Designing a minibinder against a Chloroflexota histidine phosphatase

A tryptophan sits on a loop of this target, a histidine phosphatase family protein from a Chloroflexota bacterium. Around it lie acidic loop residues and helices bearing leucines, glutamates and lysines. An 87-residue minibinder meets this surface with its first and third helices. Every complex described here is a model, and every binding outcome is a prediction drawn from such models, not a measurement.

The target sequence is: MKTLVIVRHAKSSWENPGLSDHQRPLSKRGLKDAPLMGARLAESGPPVDRVISSSATRALTTAELVTHEMGLPWDEIQIEDALYHATEEDMIDLINEQDDYLDGLMLFGHNPGMTYLVNDLSDLDLDNLPTSGVAVLQFDVNSWSEIGDGIALAAEIDYPKKDR

The starting binder is: SEEEREENDEIARFLLKILRDALEYIKRLPGVDEKHIVRLEHQIKVIEEARKSGSEEAWEEYLRAYREGKRILKEVKEEVERSARRQ

In silico complex, binder last:
Amino acid sequence: MKTLVIVRHAKSSWENPGLSDHQRPLSKRGLKDAPLMGARLAESGPPVDRVISSSATRALTTAELVTHEMGLPWDEIQIEDALYHATEEDMIDLINEQDDYLDGLMLFGHNPGMTYLVNDLSDLDLDNLPTSGVAVLQFDVNSWSEIGDGIALAAEIDYPKKDR
Amino acid sequence: SEEEREENDEIARFLLKILRDALEYIKRLPGVDEKHIVRLEHQIKVIEEARKSGSEEAWEEYLRAYREGKRILKEVKEEVERSARRQ
Repeated sequence: MKTLVIVRHAKSSWENPGLSDHQRPLSKRGLKDAPLMGARLAESGPPVDRVISSSATRALTTAELVTHEMGLPWDEIQIEDALYHATEEDMIDLINEQDDYLDGLMLFGHNPGMTYLVNDLSDLDLDNLPTSGVAVLQFDVNSWSEIGDGIALAAEIDYPKKDR
Repeated sequence: SEEEREENDEIARFLLKILRDALEYIKRLPGVDEKHIVRLEHQIKVIEEARKSGSEEAWEEYLRAYREGKRILKEVKEEVERSARRQ
């Protein structure tokens, strides 16, 4: 059983002229929403043995807030430039390279790639994974190299305003 | 508004929890340069002081101080790693 947690970064700000897209920070709403989703993940408790984030400021800050709320080693987040505006194919390649002793993997990245990834790996058929949106996918496989050969056995989505 | 001040205070709490844990982490590292402890303590104090103002824009200062605190932690971890490799 392998568990994949897919997270689109929290809402970012466009009100910072002079910063590159890569440097763009979270908005105030994003700073509120990220720890909220971390608390919900802590309650549901999916297995997470490795956290990998896009190097973009908005993704990495989201990952720090979420993992800290989950009680995970927030200071051990693996930073991957390849997740910066990655396609779903790029992300599947990264997933396929992960060590098989890991039972759970959590990725922080960007749309549209995150929406496409969820739809490629599950039957959720999303129009859009919203900012701070989380998809939890479970696969009946023994190796991360098998991710993408079929779809998840179970898939769930959550986001800040769901059930409110 | 009161709602905005409450949201700002909540944001400060989340960011401070991370920075305070980072401070405790680096204090426990053998051979850490004490200048980094002082630097990180300063960023924590920046958030604590800005929190007192009640300004609706204070969260921006919290975020800037948080990002600087992260940079300090990264620098410390790199220095410790380099020192360990020489042993």

Each mutant carries changes in the binder and is compared with the parent, the best design up to that point.

The binder's Leu15, in the first helix, grazes the target's Leu65, while its Lys77, in the third, forms a salt bridge and a backbone hydrogen bond with the target's Asp75. Would L15I/K77I leave binding unaffected? No, predicted binding drops, and the parent stays. Ile15 has no lasting contact, Ile77 only brushes the target's Trp74 and Asp75, and the binder's Lys17 loses its salt bridge to the target's Glu69. Isoleucine cannot pair with a carboxylate, which may explain part of the drop.

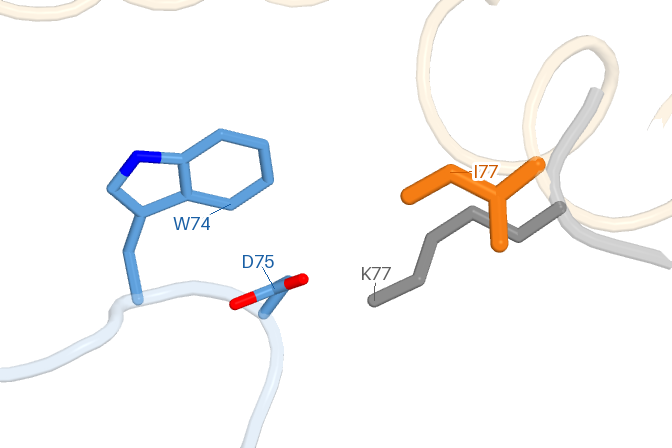
K77I is shown beside the target's Trp74 and Asp75, with the old side chain gray, the new one orange and target residues blue. Each close-up shows one of several predicted models, with close polar atoms joined by dashes; only those that persist from model to model count as bonds in the text.

In the binder's first helix, Asp21 hydrogen-bonds to the target's His68 and rests against its Trp74, and Tyr25 skims its Asp75. Would D21A/Y25D outcompete the parent? No, it is predicted to lose. Neither new residue holds a contact, and the binder's Ile18 slips off the target's Leu65 and Trp74. Alanine gives up the hydrogen bond, and an aspartate near the acidic loop may be repelled.

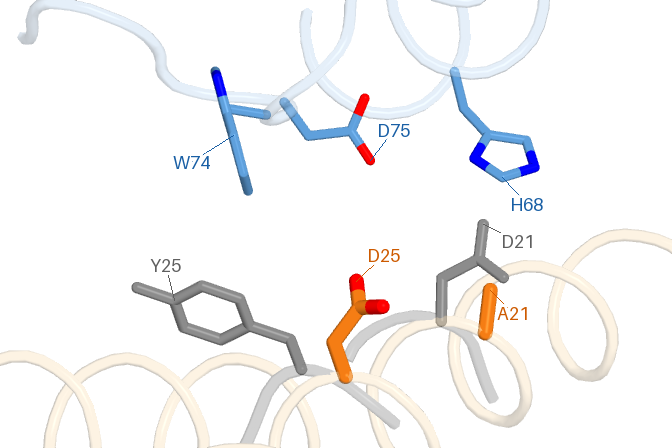
D21A/Y25D is shown with the target's His68, Trp74 and Asp75.

Earlier in that helix, Phe14 lies against the target's Pro35 and Glu69. With Tyr25 again at the fringe of the target's Asp75, how does F14V/Y25L look? Promising: predicted binding improves, and this mutant becomes the parent. Val14 keeps only the proline contact, Leu25 settles against Asp75, and the binder's Lys17 trades its bridge to Glu69 for contact with the target's His68. The smaller side chains may let the helix sit more snugly, though neither can claim the gain alone.

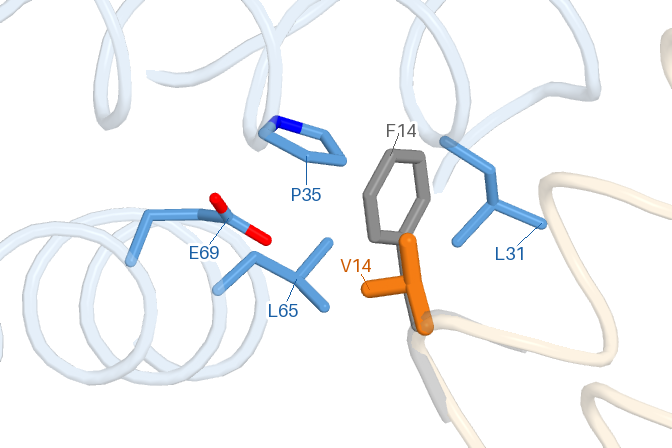
F14V is shown with the target's Leu31, Pro35, Leu65 and Glu69.

The binder's Glu56, in a loop, just reaches the target's Lys28, and Arg67, in the third helix, brushes the target's Gln23, Pro25 and Thr57. True or false: E56D/R67P binds less tightly than the parent? True, and by a wide predicted margin, with no reliable placement on the target. Proline lacks a backbone amide hydrogen and probably disrupts the helix, which could matter more than these faint contacts.

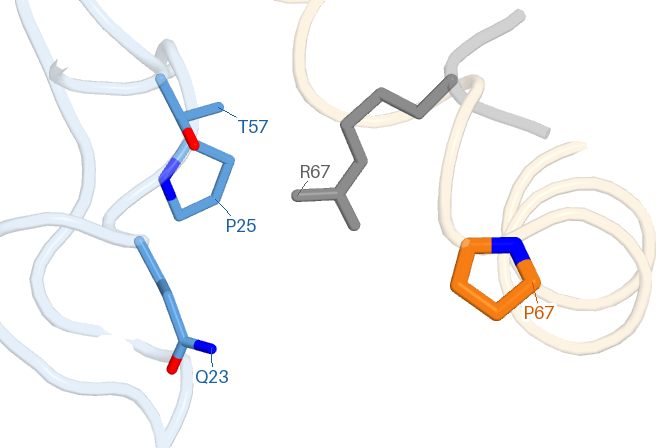
R67P, overlaid on the parent's pose, is shown with the target's Gln23, Pro25 and Thr57.

In the first helix, Glu4 grazes the target's Lys28 and Ala22 touches its Trp74. Is it true that E4W/A22M leaves binding unaffected? Essentially yes, the prediction says, so the parent stays. Both larger side chains simply repeat the old contacts, suggesting that these positions have room for bulk but little use for it.

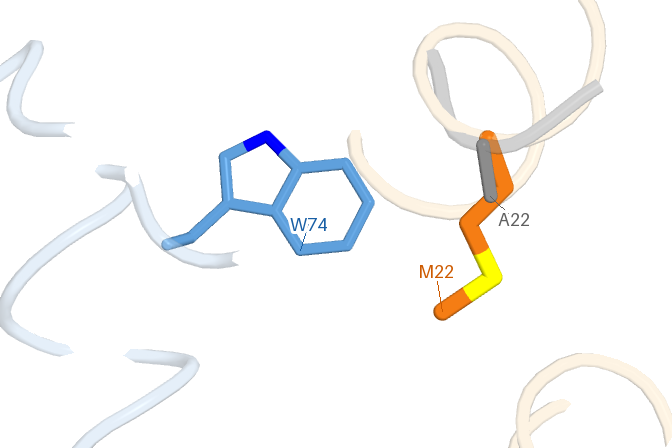
A22M is shown beside the target's Trp74.

The binder's Ile18, in the first helix, nestles among the target's Leu65, His68 and Trp74, while Glu56 stays on the fringe by the target's Lys28. Would I18T/E56W beat the parent? No, it is expected to lose badly. Thr18 retains only His68, and the binder's Trp56 finds no stable partner. The binder's Asp21 and Leu25 also leave the tryptophan loop, and its Lys70 loses a salt bridge to the target's Glu64. A small polar side chain probably fills this greasy patch poorly.

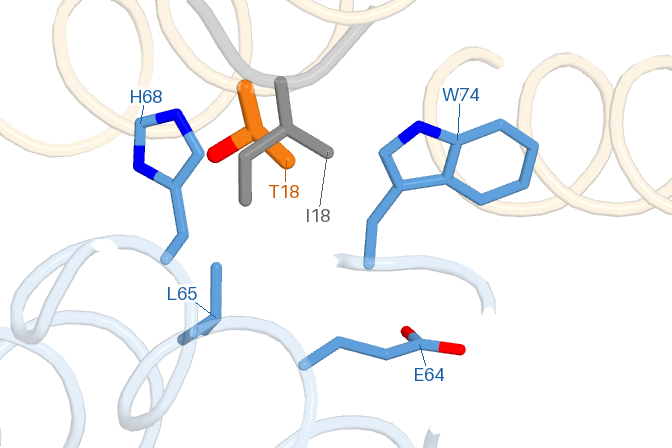
I18T is shown with the target's Glu64, Leu65, His68 and Trp74.

The binder's Val14 sits against the target's Pro35, and Arg67 lies lightly by the target's Gln23, Pro25 and Thr57. How does V14Y/R67E look? Unremarkable, with predicted binding about unchanged and the parent retained. Tyr14 touches the target's Pro35 and Glu69, the binder's Lys17 regains its bridge to that glutamate, and Glu67 remains peripheral. The added contacts bring no net benefit, though the two changes could offset each other.

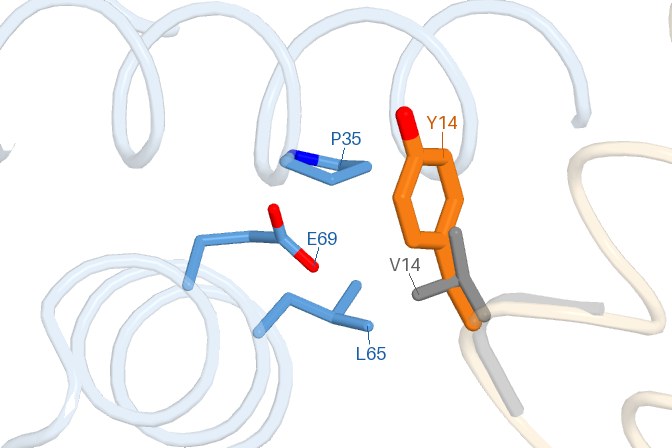
V14Y is shown with the target's Pro35, Leu65 and Glu69.

Across the binder's two contact helices, Asp21 engages the target's His68 and Trp74, and Tyr66 hydrogen-bonds to the target's Glu64. True or false: D21Y/Y66F binds less tightly? True, it is predicted to bind far less tightly. Tyr21 spreads over the target's His68, Trp74 and Asp75 and hydrogen-bonds to the last, but the binder's Lys77 loses its salt bridge there. Phe66 only skims the target's Thr61 and Glu64. The missing hydroxyl and the displaced lysine are both plausible costs.

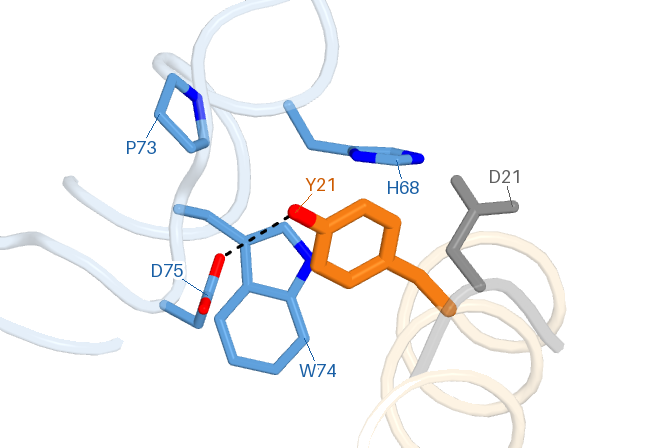
D21Y is shown with the target's His68, Pro73, Trp74 and Asp75.

Trp59, in the binder's third helix, covers the target's Ser27, Lys28 and Leu31, whereas Leu15 hardly reaches the target's Leu65. Would L15M/W59T leave binding as it is? No, predicted binding falls sharply, and the model finds no trustworthy arrangement of the pair. Threonine cannot replace the broad face of an indole ring, the likeliest cause, although Met15 may contribute.

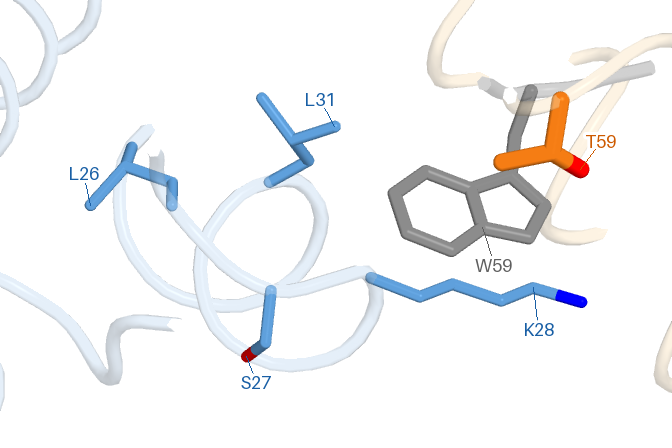
W59T, superposed on the parent's pose, is shown with the target's Leu26, Ser27, Lys28 and Leu31.

Lys70, in the third helix, lies along the target's Glu64 and forms a salt bridge with it, while Val14 touches the target's Pro35. Would V14Y/K70R outcompete the parent? No, the prediction has it losing. Arg70 keeps the bridge and hydrogen-bonds to the backbone of the target's Trp74, and Tyr14 adds contacts with the target's Leu65 and Glu69. Yet the binder's Ile18 and Asp21 come off Trp74, and Leu25 off Asp75. Since Tyr14 was tolerated alongside R67E, the arginine may be what unsettles this loop.

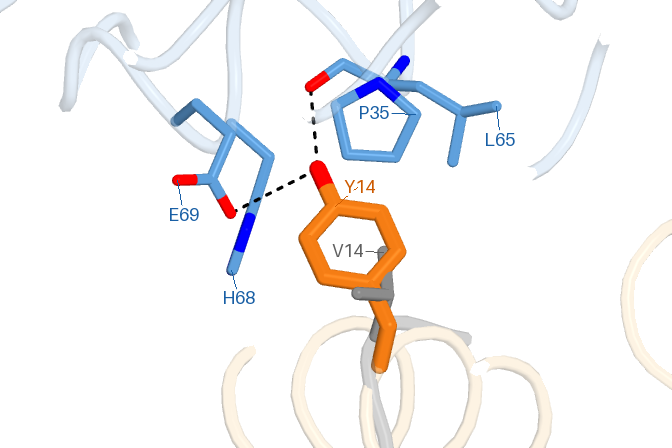
V14Y is shown with the target's Pro35, Leu65, His68 and Glu69.

With the binder's Lys70 paired to the target's Glu64 and Leu15 at the edge of the target's Leu65, how does L15Q/K70N look? Very poor: modelled binding deteriorates greatly. The binder moves on the target, both new residues make only glancing contacts, and its Trp59 leaves the target's Ser27 and Leu31. Asparagine is probably too short to cover Glu64, and glutamine may disturb the binder's own packing.

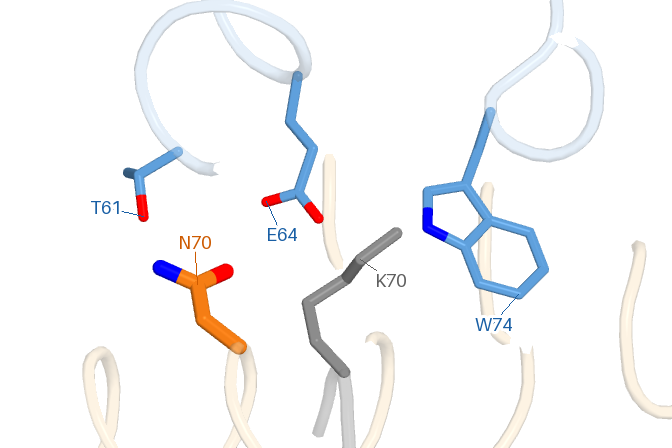
K70N is shown with the target's Thr61, Glu64 and Trp74.

Ile11, in the first helix, leans on the target's Lys28 and Leu31, and Tyr66 offers its hydroxyl to the target's Glu64. True or false: I11L/Y66F binds less tightly? True, predicted binding weakens. The binder sits differently, with Leu11 keeping only Leu31 and Phe66 lying against the target's Glu64 and Trp74. The binder's Glu7 and Asn8 lose their bonds to the target's Lys32 and Lys28, and its Glu3 nears the target's like-charged Glu15. Either the altered branching or the lost hydroxyl could cause the move.

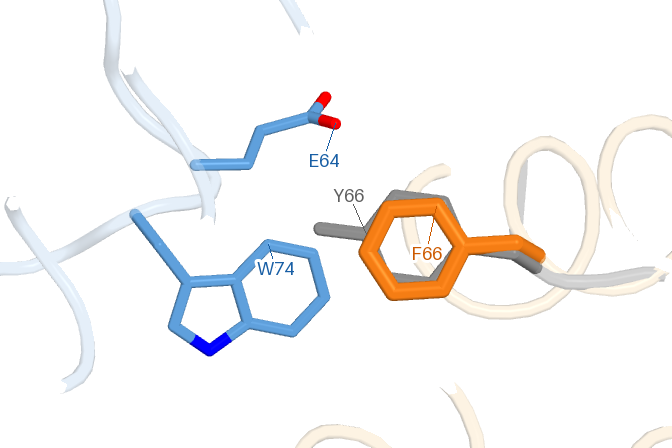
Y66F is shown with the target's Glu64 and Trp74, the parent being laid onto the mutant's pose.

Next to Tyr66 and its bond to the target's Glu64, the binder's Arg67 loosely borders the target's Gln23, Pro25 and Thr57. Is it true that Y66H/R67W leaves binding unaffected? No, a large drop is predicted. Trp67 gains a firmer contact with Thr57, but His66 scarcely reaches Glu64, and the binder's Asp21 leaves the target's Trp74. Histidine seems too short to stand in for tyrosine, though the bulky new neighbor may share the blame.

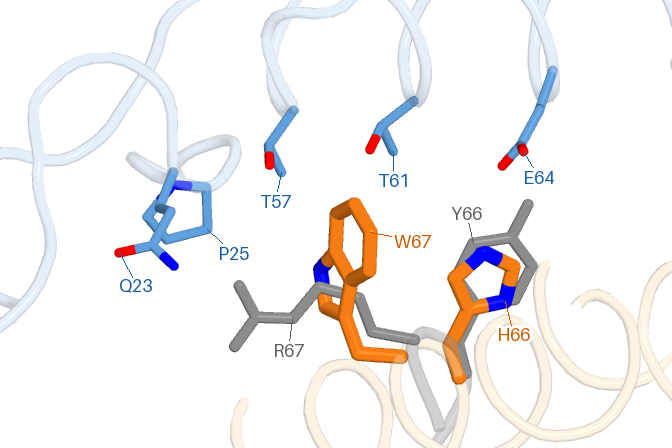
Y66H/R67W is shown with the target's Gln23, Pro25, Thr57, Thr61 and Glu64.

In the third helix, Lys70 bridges to the target's Glu64, and Glu81 has no regular partner on the target. Would K70M/E81R outcompete the parent? Yes, it is predicted to, and it becomes the new parent. Met70 gives up the salt bridge but lies against both Glu64 and the target's Trp74, while Arg81 stays free. A long, flexible, nonpolar chain may suit the space beside the indole. Arg81 might also help from a distance, by making the binder less negative near the acidic loop.

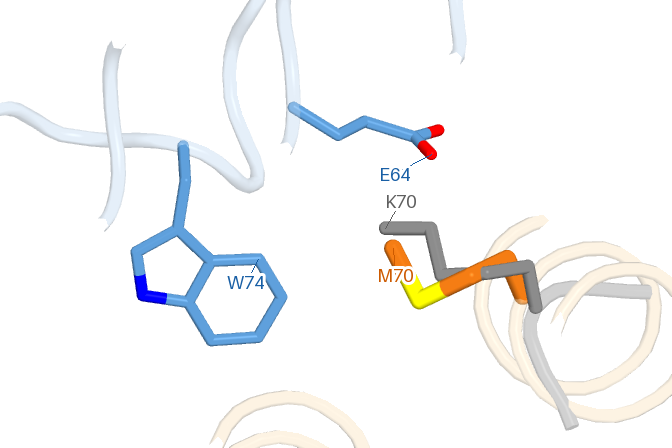
K70M is shown with the target's Glu64 and Trp74.

The binder's Ile18 contacts the target's Leu65, His68 and Trp74, and Glu4 brushes its Lys28. How does E4Q/I18V look? Neutral: predicted binding hardly moves, and the parent stays. Gln4 remains marginal. Val18 keeps His68 and Trp74, while the binder's Leu15 takes over the contact with Leu65. Valine is about the size of threonine, so the contrast with I18T/E56W suggests that nonpolar character matters here.

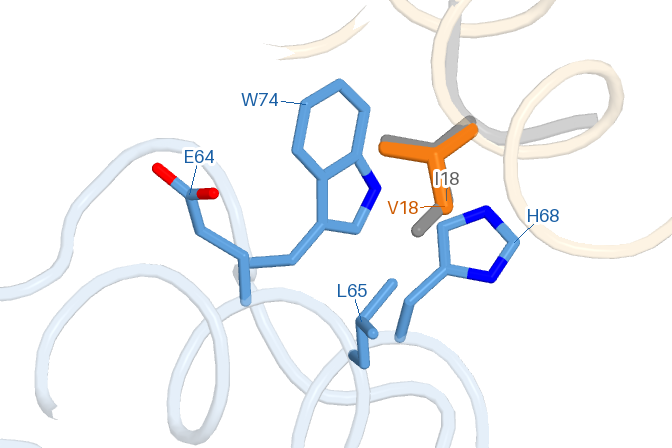
I18V is shown with the target's Glu64, Leu65, His68 and Trp74.

The binder's Asp21 and third-helix Leu73 both touch the target's Trp74, and Asp21 also bonds to its His68. True or false: D21E/L73A binds less tightly? False, predicted binding is roughly equal, and the parent is kept. Ala73 loses contact, but Glu21 hydrogen-bonds to both His68 and Trp74. The binder's Leu25 also reaches Trp74, and its Lys74 meets the target's Ile79. These gains may make up for the missing leucine.

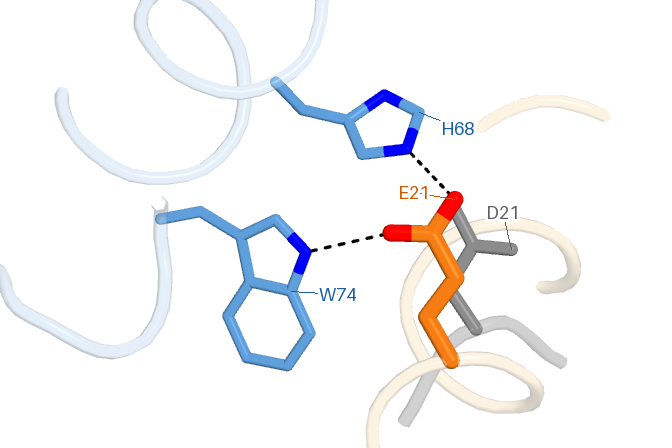
D21E is shown with the target's His68 and Trp74.

The binder's Ile18 fills the patch formed by the target's Leu65, His68 and Trp74, and Tyr66 bonds to the target's Glu64. Would I18N/Y66K leave binding untouched? No, predicted binding plunges, and no dependable complex emerges. Asparagine puts a polar amide into a greasy patch, and lysine, though it could in principle pair with the glutamate, lacks tyrosine's rigid ring. Either could account for the loss.

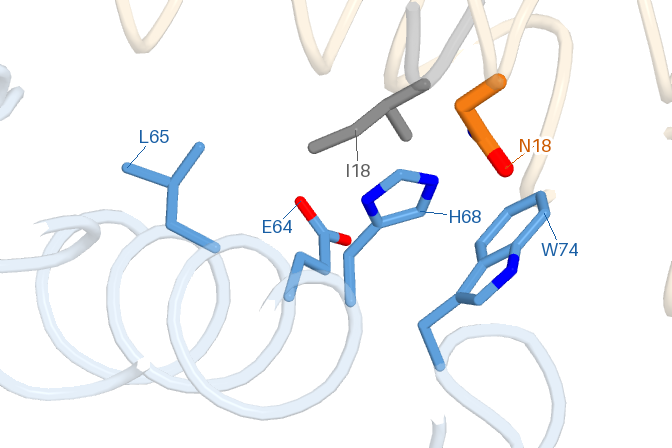
I18N, placed on the parent's pose, is shown with the target's Glu64, Leu65, His68 and Trp74.

The best design overall carries F14V/Y25L/K70M/E81R. It is predicted to bind far better than the starting binder, and its interface is modelled with confidence.

Its sequence is: SEEEREENDEIARVLLKILRDALELIKRLPGVDEKHIVRLEHQIKVIEEARKSGSEEAWEEYLRAYREGMRILKEVKEEVRRSARRQ

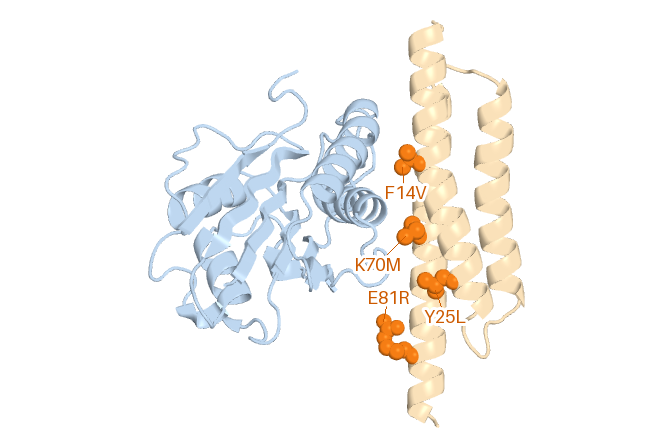
The final complex shows the target in pale blue and the binder in pale orange, with side chains that differ from the start as orange spheres.

Because changes came in pairs, what this target wants is an inference. The predictions favor a binder that surrounds the target's Trp74, with isoleucine or valine at binder position 18, methionine at 70, and aspartate or glutamate at 21 to bond with the target's His68. They favor keeping Tyr66, since every mutant replacing it fares worse. It bonds to the target's Glu64, which in the final model also pairs with the binder's Arg67. The binder's Leu25 and Lys77 attend to the target's Asp75.

At the other end, the predictions favor the binder's Trp59 and Ile11 over the target's Lys28 and Leu31, with Glu7 and Asn8 meeting the target's lysines and Val14 sufficient for its Pro35. Leu15 is best retained, while binder positions 4, 22 and 73 appear more forgiving. The things to avoid are polar residues at 18, a small one at 59, proline within the third helix, and new contacts bought at the cost of those around the target's tryptophan loop.